Client: The target is a bacterial carrier domain-containing protein, possibly a single domain of it: MYLEIQETLKQFISEELLNTRDTIDGDDNLLIDGMVDSIGMLRLVAFIEESYNLKVPYEDLTIENFGTVTVIADYLQRRQVSKN

The starting antibody Fv is: VH: QVQLQQSDAELVKPGASVKISCKASGYTFTRPFIHWVKQKPEQGLEWIGYIILENGDTKYNEKFKGKATLTADKSSSTAYMQLNSLTSEDSAVYFCKMIRNGYWGQGTTLTVSS VL: DIVMTQSQKFMSTSLGNRVSVTCKASQNVRIAVAWFQQKPGQSPKTLIYSASNRYSGVPDRFTGSGSGTDFTLTINNVQSEDLAEYFCQQDYEYPLTFGGGTKLEIK

Predicted complex (target, then binder):
């Protein structure tokens, strides 16, 4: 599931948030470099919640959990999202 | 519940091409990845690549570029794998699978024989 | 490519015992490891994802553990239906790669 989560998130970020066909790297900084602004992050969280049928607590919206696609994938695996 | 139904076994001659199908049903998510895996008798498993049914996007194992071509029909939720220029080394059981929910197709046996 | 090594090709045990199948990755794959069961003449069945999480319908006597490079599938209270081959797989980076398999026999 780890790679599929990453591919799904990369495609959403590129196509829906950045409006490009270029692929981002899993270790690209989403928040620190400003690639995704706060509205984009809310859209990304909404997409994650819908795609994986889970709720992301506000406390979990940290750089450690959401700073890159790689760490988001780690977070989602810990939340056991593969059951859906 | 998710089901992956593969096409029937194939017996073909060297040099031919074959197209194996994998019909997916019972999933509720919008972006199903269909992975293809090769298993030779008494051997391990090799990943061939994936296709995303929703948009047709693919990724290939470098070893299978030029050998395998992955396509999909979104309206029928069916993935296809075409294998070209067949040799005896292509004789194997081929599986499709969805990693997200852990389901495997029943397998399609390909026999390449003169 | 990441090499997944299952050093034990064959293992033998008795009903009710505990057995551990090991898998070693050639580099750090964090927790991105899955385990499969394949009975003769059948398609594989996925048991474990993300190193330790069971798929729906998998008995709780199957447990996965490990992170980084060393991973273990433990079968507690081995049953006759557990006679199968067990594979690990990494999905940390492409291409996806599999261990060579471990055949479990019950004596």
């Amino acid at each position: 599931m780890y790679l599929e989560i990453q591919e799904t998130l990369k495609q959403f970020i590129s196509e829906e948030l950045l409006n490009t066909r270029d692929t981002i790297d899993g270790d690209d900084n989403l928040l620190i470099d400003g690639m995704v602004d706060s509205i984009g992050m809310l859209r990304l969280v909404a997409f994650i919640e819908e795609s994986y049928n889970l709720k992301v607590p506000y406390e979990d919206l940290t750089i450690e959990n959401f700073g890159t696609v790689t760490v988001i994938a780690d977070y989602l695996q810990r939340r056991q999202v593969s059951k859906n | 519940q998710v089901q992956l139904q593969q096409s029937d076994a194939e017996l073909v001659k060297p040099g031919a091409s074959v197209k194996i199908s994998c019909k997916a049903s019972g999933y509720t998510f919008t972006r199903p990845f269909i992975h293809w895996v090769k298993q030779k008798p008494e051997q391990g498993l090799e990943w061939i690549g994936y296709i995303i049914l929703e948009n047709g996007d693919t990724k290939y194992n470098e070893k299978f570029k030029g050998k395998a071509t992955l396509t999909a029909d979104k309206s029928s939720s069916t993935a296809y794998m075409q294998l070209n220029s067949l040799t005896s080394e292509d004789s194997a059981v081929y599986f499709c699978k969805m990693i997200r929910n852990g389901y495997w197709g029943q397998g399609t046996t390909l026999t390449v024989s003169s | 490519d990441i090499v997944m090594t299952q050093s034990q090709k064959f293992m033998s045990t008795s009903l009710g015992n505990r057995v551990s199948v090991t898998c070693k990755a050639s580099q750090n794959v964090r927790i991105a490891v899955a385990w499969f069961q394949q009975k003769p003449g059948q398609s594989p069945k996925t048991l474990i994802y993300s190193a330790s999480n069971r798929y729906s319908g998998v008995p709780d006597r199957f447990t996965g553990s490990g992170s980084g490079t060393d991973f273990t599938l433990t079968i507690n209270n081995v049953q006759s239906e557990d006679l199968a081959e067990y594979f690990c797989q990494q999905d940390y980076e492409y291409p996806l790669t599999f261990g060579g398999g471990t055949k479990l026999e019950i004596k």

Where does it sit?

Consultant: With each chain numbered sequentially, the CDR3 loops gather around the target's N-terminal Met1, Tyr2 and Leu3. CDR-H1 meets the helix bearing target Glu4, Glu7 and Gln11, while VL reaches target Asp74 and Gln77. All structures and outcomes here are computed, with each effect judged by comparing predicted interfaces rather than by measurement.

Client: What happens with VH Phe33 to Lys and VH Asn55 to Leu?

Consultant: The variant ranks worse, so the starting design remains the incumbent. In CDR-H1, VH Phe33 lies against target Glu4 and Glu7, while VH Asn55 in CDR-H2 grazes target Gln11. Lysine might seem suited to those glutamates, but the variant cannot be placed reliably, so its contacts offer no explanation.

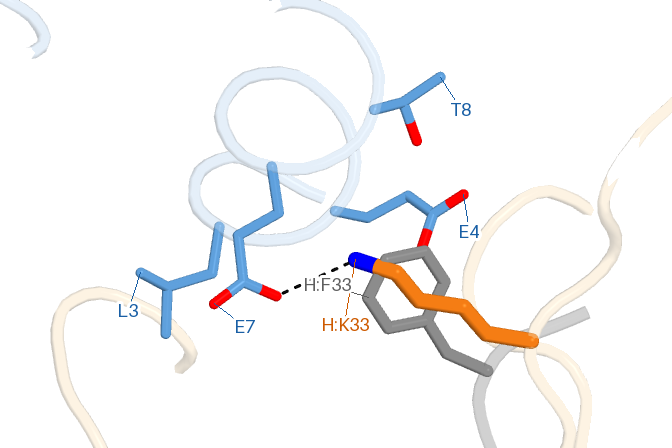
VH Phe33 to Lys, with the old side chain gray, the new one orange, and target Leu3, Glu4, Glu7 and Thr8 blue. Here and below, any dashes link polar atoms that lie close in one sampled model; the text goes by what most predictions agree on, which may be fewer bonds.

Client: And VL Tyr94 to His, in CDR-L3?

Consultant: It ranks about the same and is not kept. Either ring rests on target Leu3, suggesting that the smaller one covers this side chain adequately.

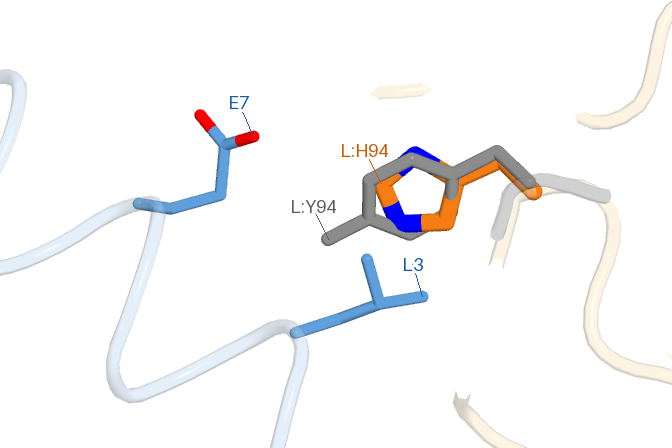
VL Tyr94 to His beside target Leu3 and Glu7.

Client: What about VH Ile52 to Met, in CDR-H2?

Consultant: This mutation is predicted to stabilize the complex and is carried forward. Isoleucine has no consistent partner, whereas methionine lies against target Gln11, probably because its longer, unbranched chain reaches farther. VH Arg31 also gains contact with target Phe47.

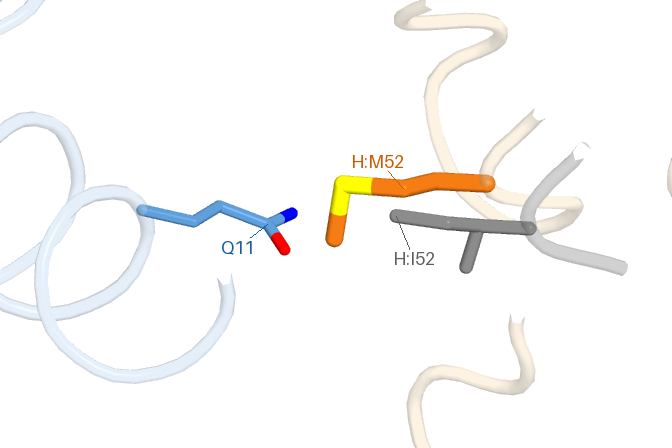
VH Ile52 to Met beside target Gln11.

Client: How does VL Tyr92 to Phe fare?

Consultant: The ranking is essentially unchanged, and tyrosine stays. Both rings at this CDR-L3 position meet target Tyr2, so the hydroxyl appears dispensable. VL Arg30 gains a hydrogen bond to that same target residue without evident benefit.

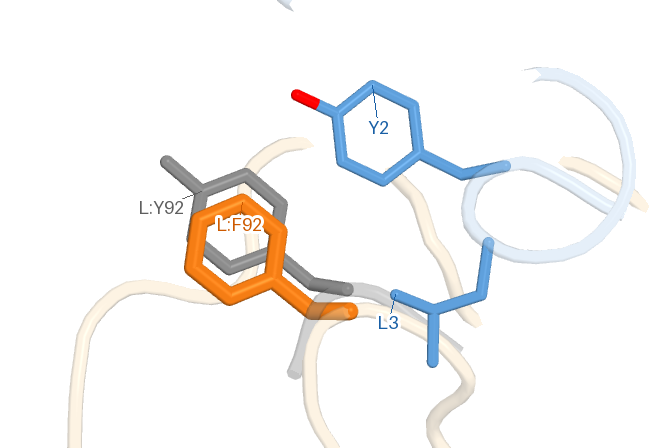
VL Tyr92 to Phe near target Tyr2 and Leu3.

Client: Suppose VL Tyr92 to Trp comes with VL Glu93 to Trp?

Consultant: That pair is disfavored by the calculation and dropped. VL Trp92 still meets target Tyr2, and VL Trp93 only brushes target Leu3, as glutamate does. VL Asn53 shifts from target Val81 to Gln80. The bulky rings find no new partners and may crowd CDR-L3, though their effects cannot be separated.

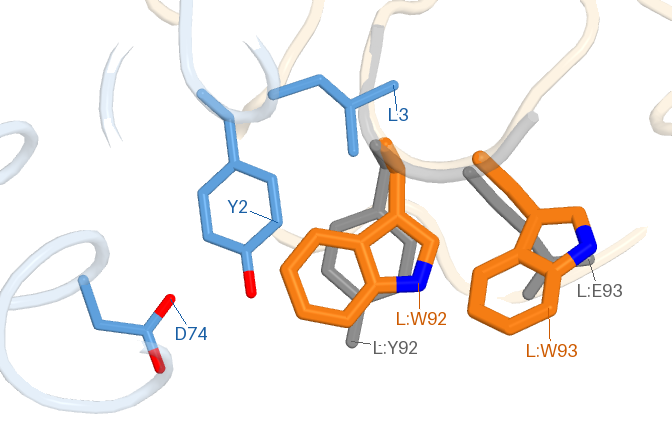
VL Tyr92 to Trp and VL Glu93 to Trp, with target Tyr2, Leu3 and Asp74.

Client: What about VL Ile31 to Glu with VL Tyr92 to Phe?

Consultant: Predicted affinity hardly changes, so neither is retained. In CDR-L1, glutamate loses most of isoleucine's contact with target Gln77, while VL Phe92 stays against target Tyr2. The isoleucine contact seems to contribute little.

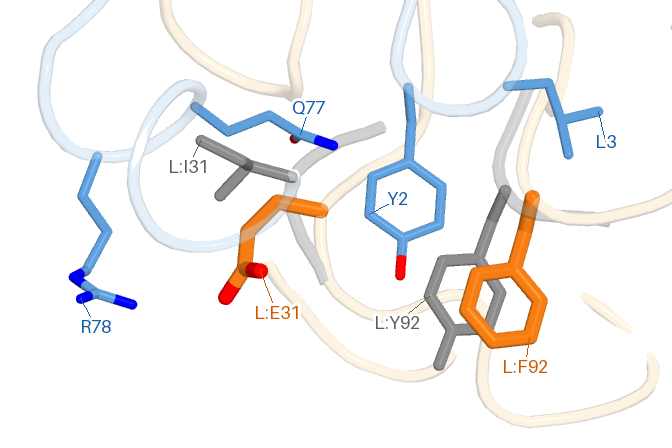
VL Ile31 to Glu and VL Tyr92 to Phe, with target Tyr2, Leu3, Gln77 and Arg78.

Client: And VL Ile31 to Val?

Consultant: It ranks level with the incumbent, which stays. Valine is a carbon smaller but similarly branched, and still reaches target Gln77. Elsewhere, VH Thr28 gains a hydrogen bond to the backbone of target Asn84, and VL Asn53 leaves target Val81.

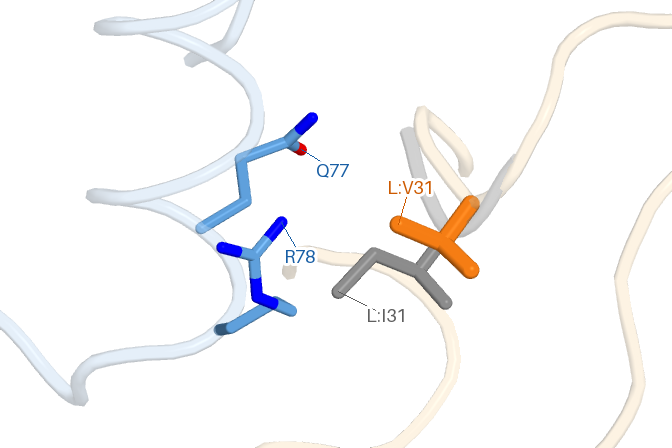
VL Ile31 to Val near target Gln77 and Arg78.

Client: What does VL Ile31 to Met do?

Consultant: The calculation has no clear preference, so isoleucine remains. Methionine only skims target Gln77. Hydrogen bonds appear from VL Arg30 to target Tyr2 and from VL Asn53 to target Gln80, but surface hydrogen bonds often just replace bonds to water, which may explain the tie.

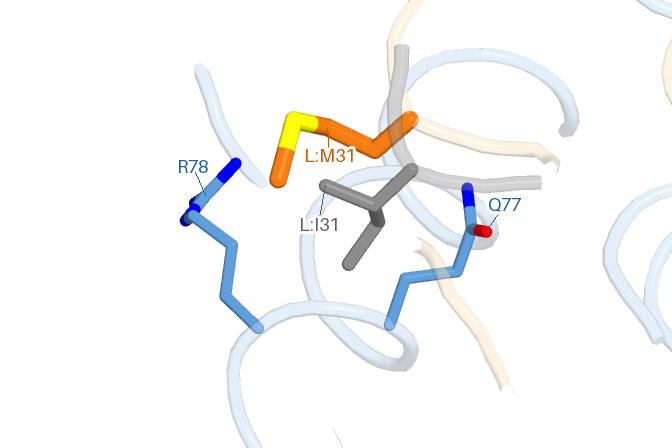
VL Ile31 to Met near target Gln77 and Arg78.

Client: How about VL Ile31 to Gln with VL Tyr49 to Asn, in the framework?

Consultant: Modelled stability is about the same, and the incumbent holds. VL Gln31 scarcely reaches target Gln77. VL Tyr49 lies against target Met1 in the incumbent, whereas asparagine hydrogen-bonds to target Ser82. VH Arg100 picks up contact with target Met1, perhaps compensating for the missing ring.

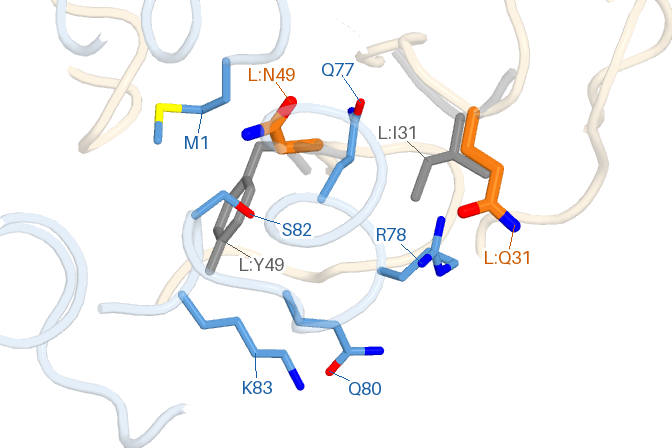
VL Ile31 to Gln and VL Tyr49 to Asn, with target Met1, Gln77, Gln80 and Ser82.

Client: What comes of VH Arg31 to Tyr with VH Asp57 to Phe?

Consultant: Together they are expected to enhance affinity, and this variant becomes the incumbent. VH Arg31 hydrogen-bonds to target Gln11 and touches target Phe47. Tyrosine spreads across target Thr8, Gln11, Phe12 and Phe47 and hydrogen-bonds to target Glu15, while VH Asn55 now bonds to target Gln11. A ring with a polar tip plausibly suits this partly aromatic, partly polar patch. In CDR-H2, VH position 57 trades a faint contact with target Arg21 for one with Thr23. It also loses a charge, so tyrosine cannot take sole credit.

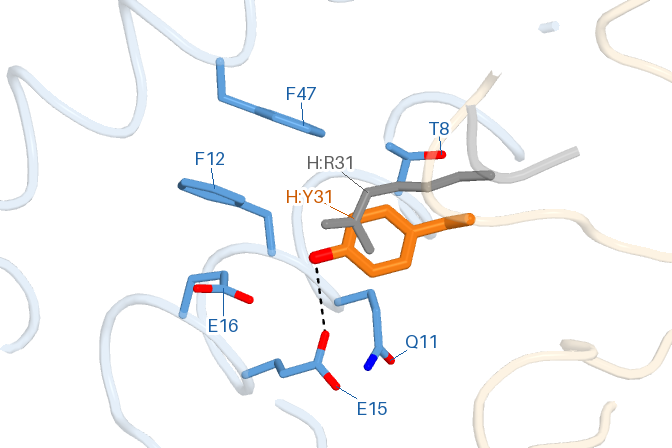
VH Arg31 to Tyr among target Thr8, Gln11, Phe12, Glu15 and Phe47.

Client: And VL Arg30 to Asn, in CDR-L1?

Consultant: It ranks alongside the incumbent and is not adopted. Arginine's salt bridge to target Asp74 disappears, and asparagine finds no lasting partner. The bridge may barely repay the cost of taking its charges out of water.

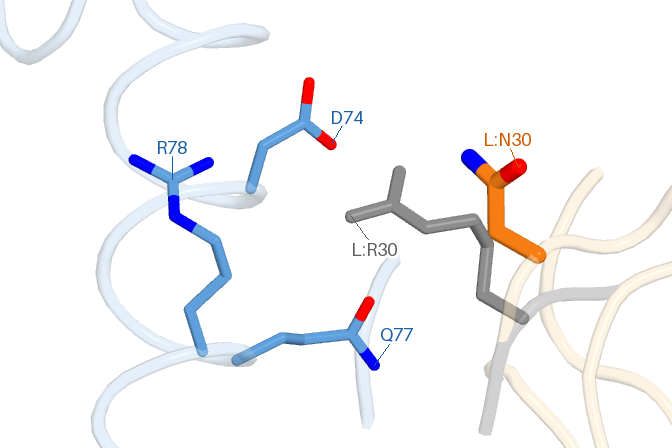
VL Arg30 to Asn near target Asp74, Gln77 and Arg78.

Client: What about VH Ile99 to Glu, in CDR-H3?

Consultant: No real change in affinity is expected, so isoleucine stays. It lightly touches target Met1 and Glu4. Glutamate hydrogen-bonds to the backbone of target Met1 but brings negative charge close to target Glu4, so attraction and repulsion may cancel.

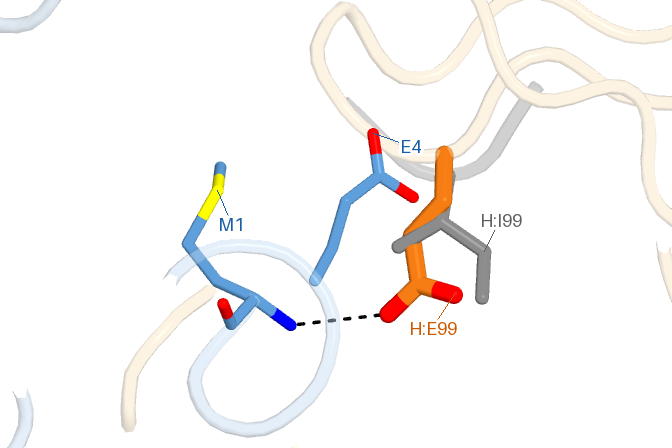
VH Ile99 to Glu beside target Met1 and Glu4.

Client: How does VH Phe33 to Glu fare with VL Tyr92 to Phe?

Consultant: The pair is predicted to destabilize the complex and is discarded. VH Glu33 loses the ring's contact with target Glu7 and sits against the like-charged target Glu4, which loses its hydrogen bond to VH His35. VL Phe92 still meets target Tyr2 and is neutral alone in an earlier incumbent, making the glutamate the likelier cause.

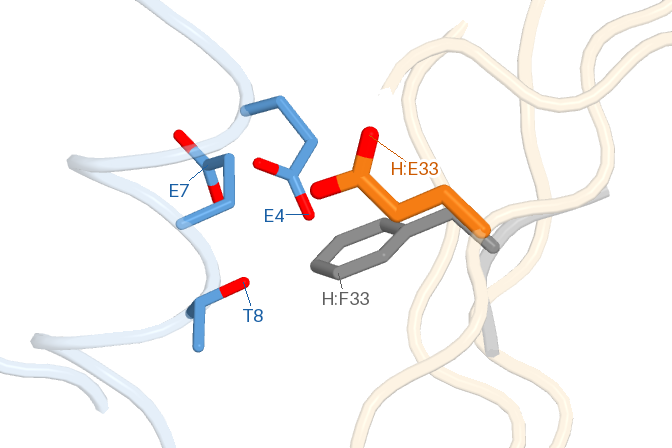
VH Phe33 to Glu beside target Glu4, Glu7 and Thr8.

Client: What of VH Tyr50 to Arg with VL Asn53 to Phe?

Consultant: This variant is expected to reduce affinity, so the incumbent stands. In CDR-H2, arginine replaces tyrosine's hydrogen bond to target Glu7 with a salt bridge. In CDR-L2, phenylalanine gives up asparagine's hydrogen bond to target Asn84 and leans on target Gln80. Burying the arginine or losing the polar contact could be costly, but the pairing hides which.

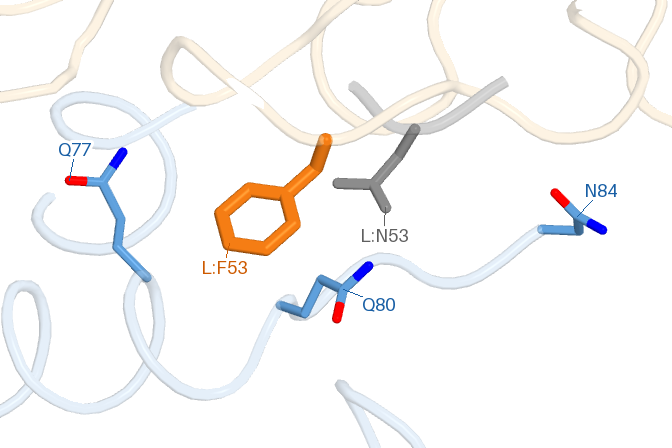
VL Asn53 to Phe near target Gln77, Gln80 and Asn84.

Client: And VH Phe57 to Met with VL Tyr92 to Ala?

Consultant: The combination is favored by the calculation, and both are kept. VH Phe57 only grazes target Thr23, whereas flexible methionine settles against target Gln11, taking over from VH Met52. VL Ala92 surrenders most of the contact with target Tyr2. Meanwhile VH Phe33 gains target Thr8, VH Ile99 closes on target Glu4, and VH Asn55 hydrogen-bonds to target Glu15. VH may sit more snugly along the helix, through either mutation or both.

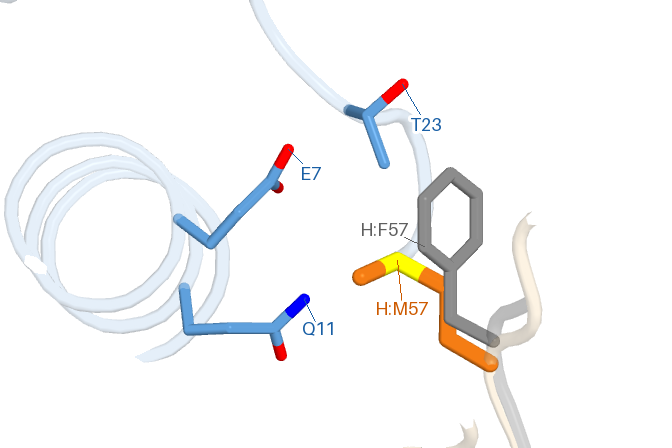
VH Phe57 to Met with target Glu7, Gln11 and Thr23.

Client: Which design is best overall?

Consultant: That variant, which ranks far better than the start. It carries VH Arg31 to Tyr, VH Ile52 to Met, VH Asp57 to Met and VL Tyr92 to Ala: VH: QVQLQQSDAELVKPGASVKISCKASGYTFTYPFIHWVKQKPEQGLEWIGYIMLENGMTKYNEKFKGKATLTADKSSSTAYMQLNSLTSEDSAVYFCKMIRNGYWGQGTTLTVSS VL: DIVMTQSQKFMSTSLGNRVSVTCKASQNVRIAVAWFQQKPGQSPKTLIYSASNRYSGVPDRFTGSGSGTDFTLTINNVQSEDLAEYFCQQDAEYPLTFGGGTKLEIK

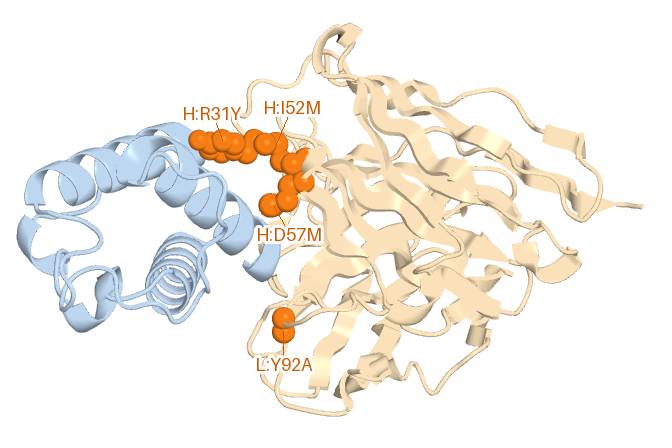
The final complex, with the target pale blue, the binder pale orange, and side chains that differ from the start as orange spheres.

Client: So what does this target want from a binder?

Consultant: The predictions favor uncharged side chains along its first helix: tyrosine at VH 31 against target Gln11, Phe12 and nearby Phe47, and phenylalanine at VH 33 over target Glu4, Glu7 and Thr8. They also favor flexible methionines at VH 52 and 57 near target Gln11, although among the retained mutations only VH Met52 shows a benefit on its own.

Polar groups complete the modelled interface. VH Tyr50 and VL Tyr94 hydrogen-bond to target Glu7, VH Asn55 to target Gln11 and Glu15, VL Asn53 to target Asn84, and the untested VL Asp91 to the target's N-terminal backbone. VL 30 and 31 tolerate change, and VL 92 need not be aromatic.

The calculations argue against charge at VH 33, twin tryptophans at VL 92 and 93, and VH Arg50 combined with VL Phe53, though each warning rests on paired mutations.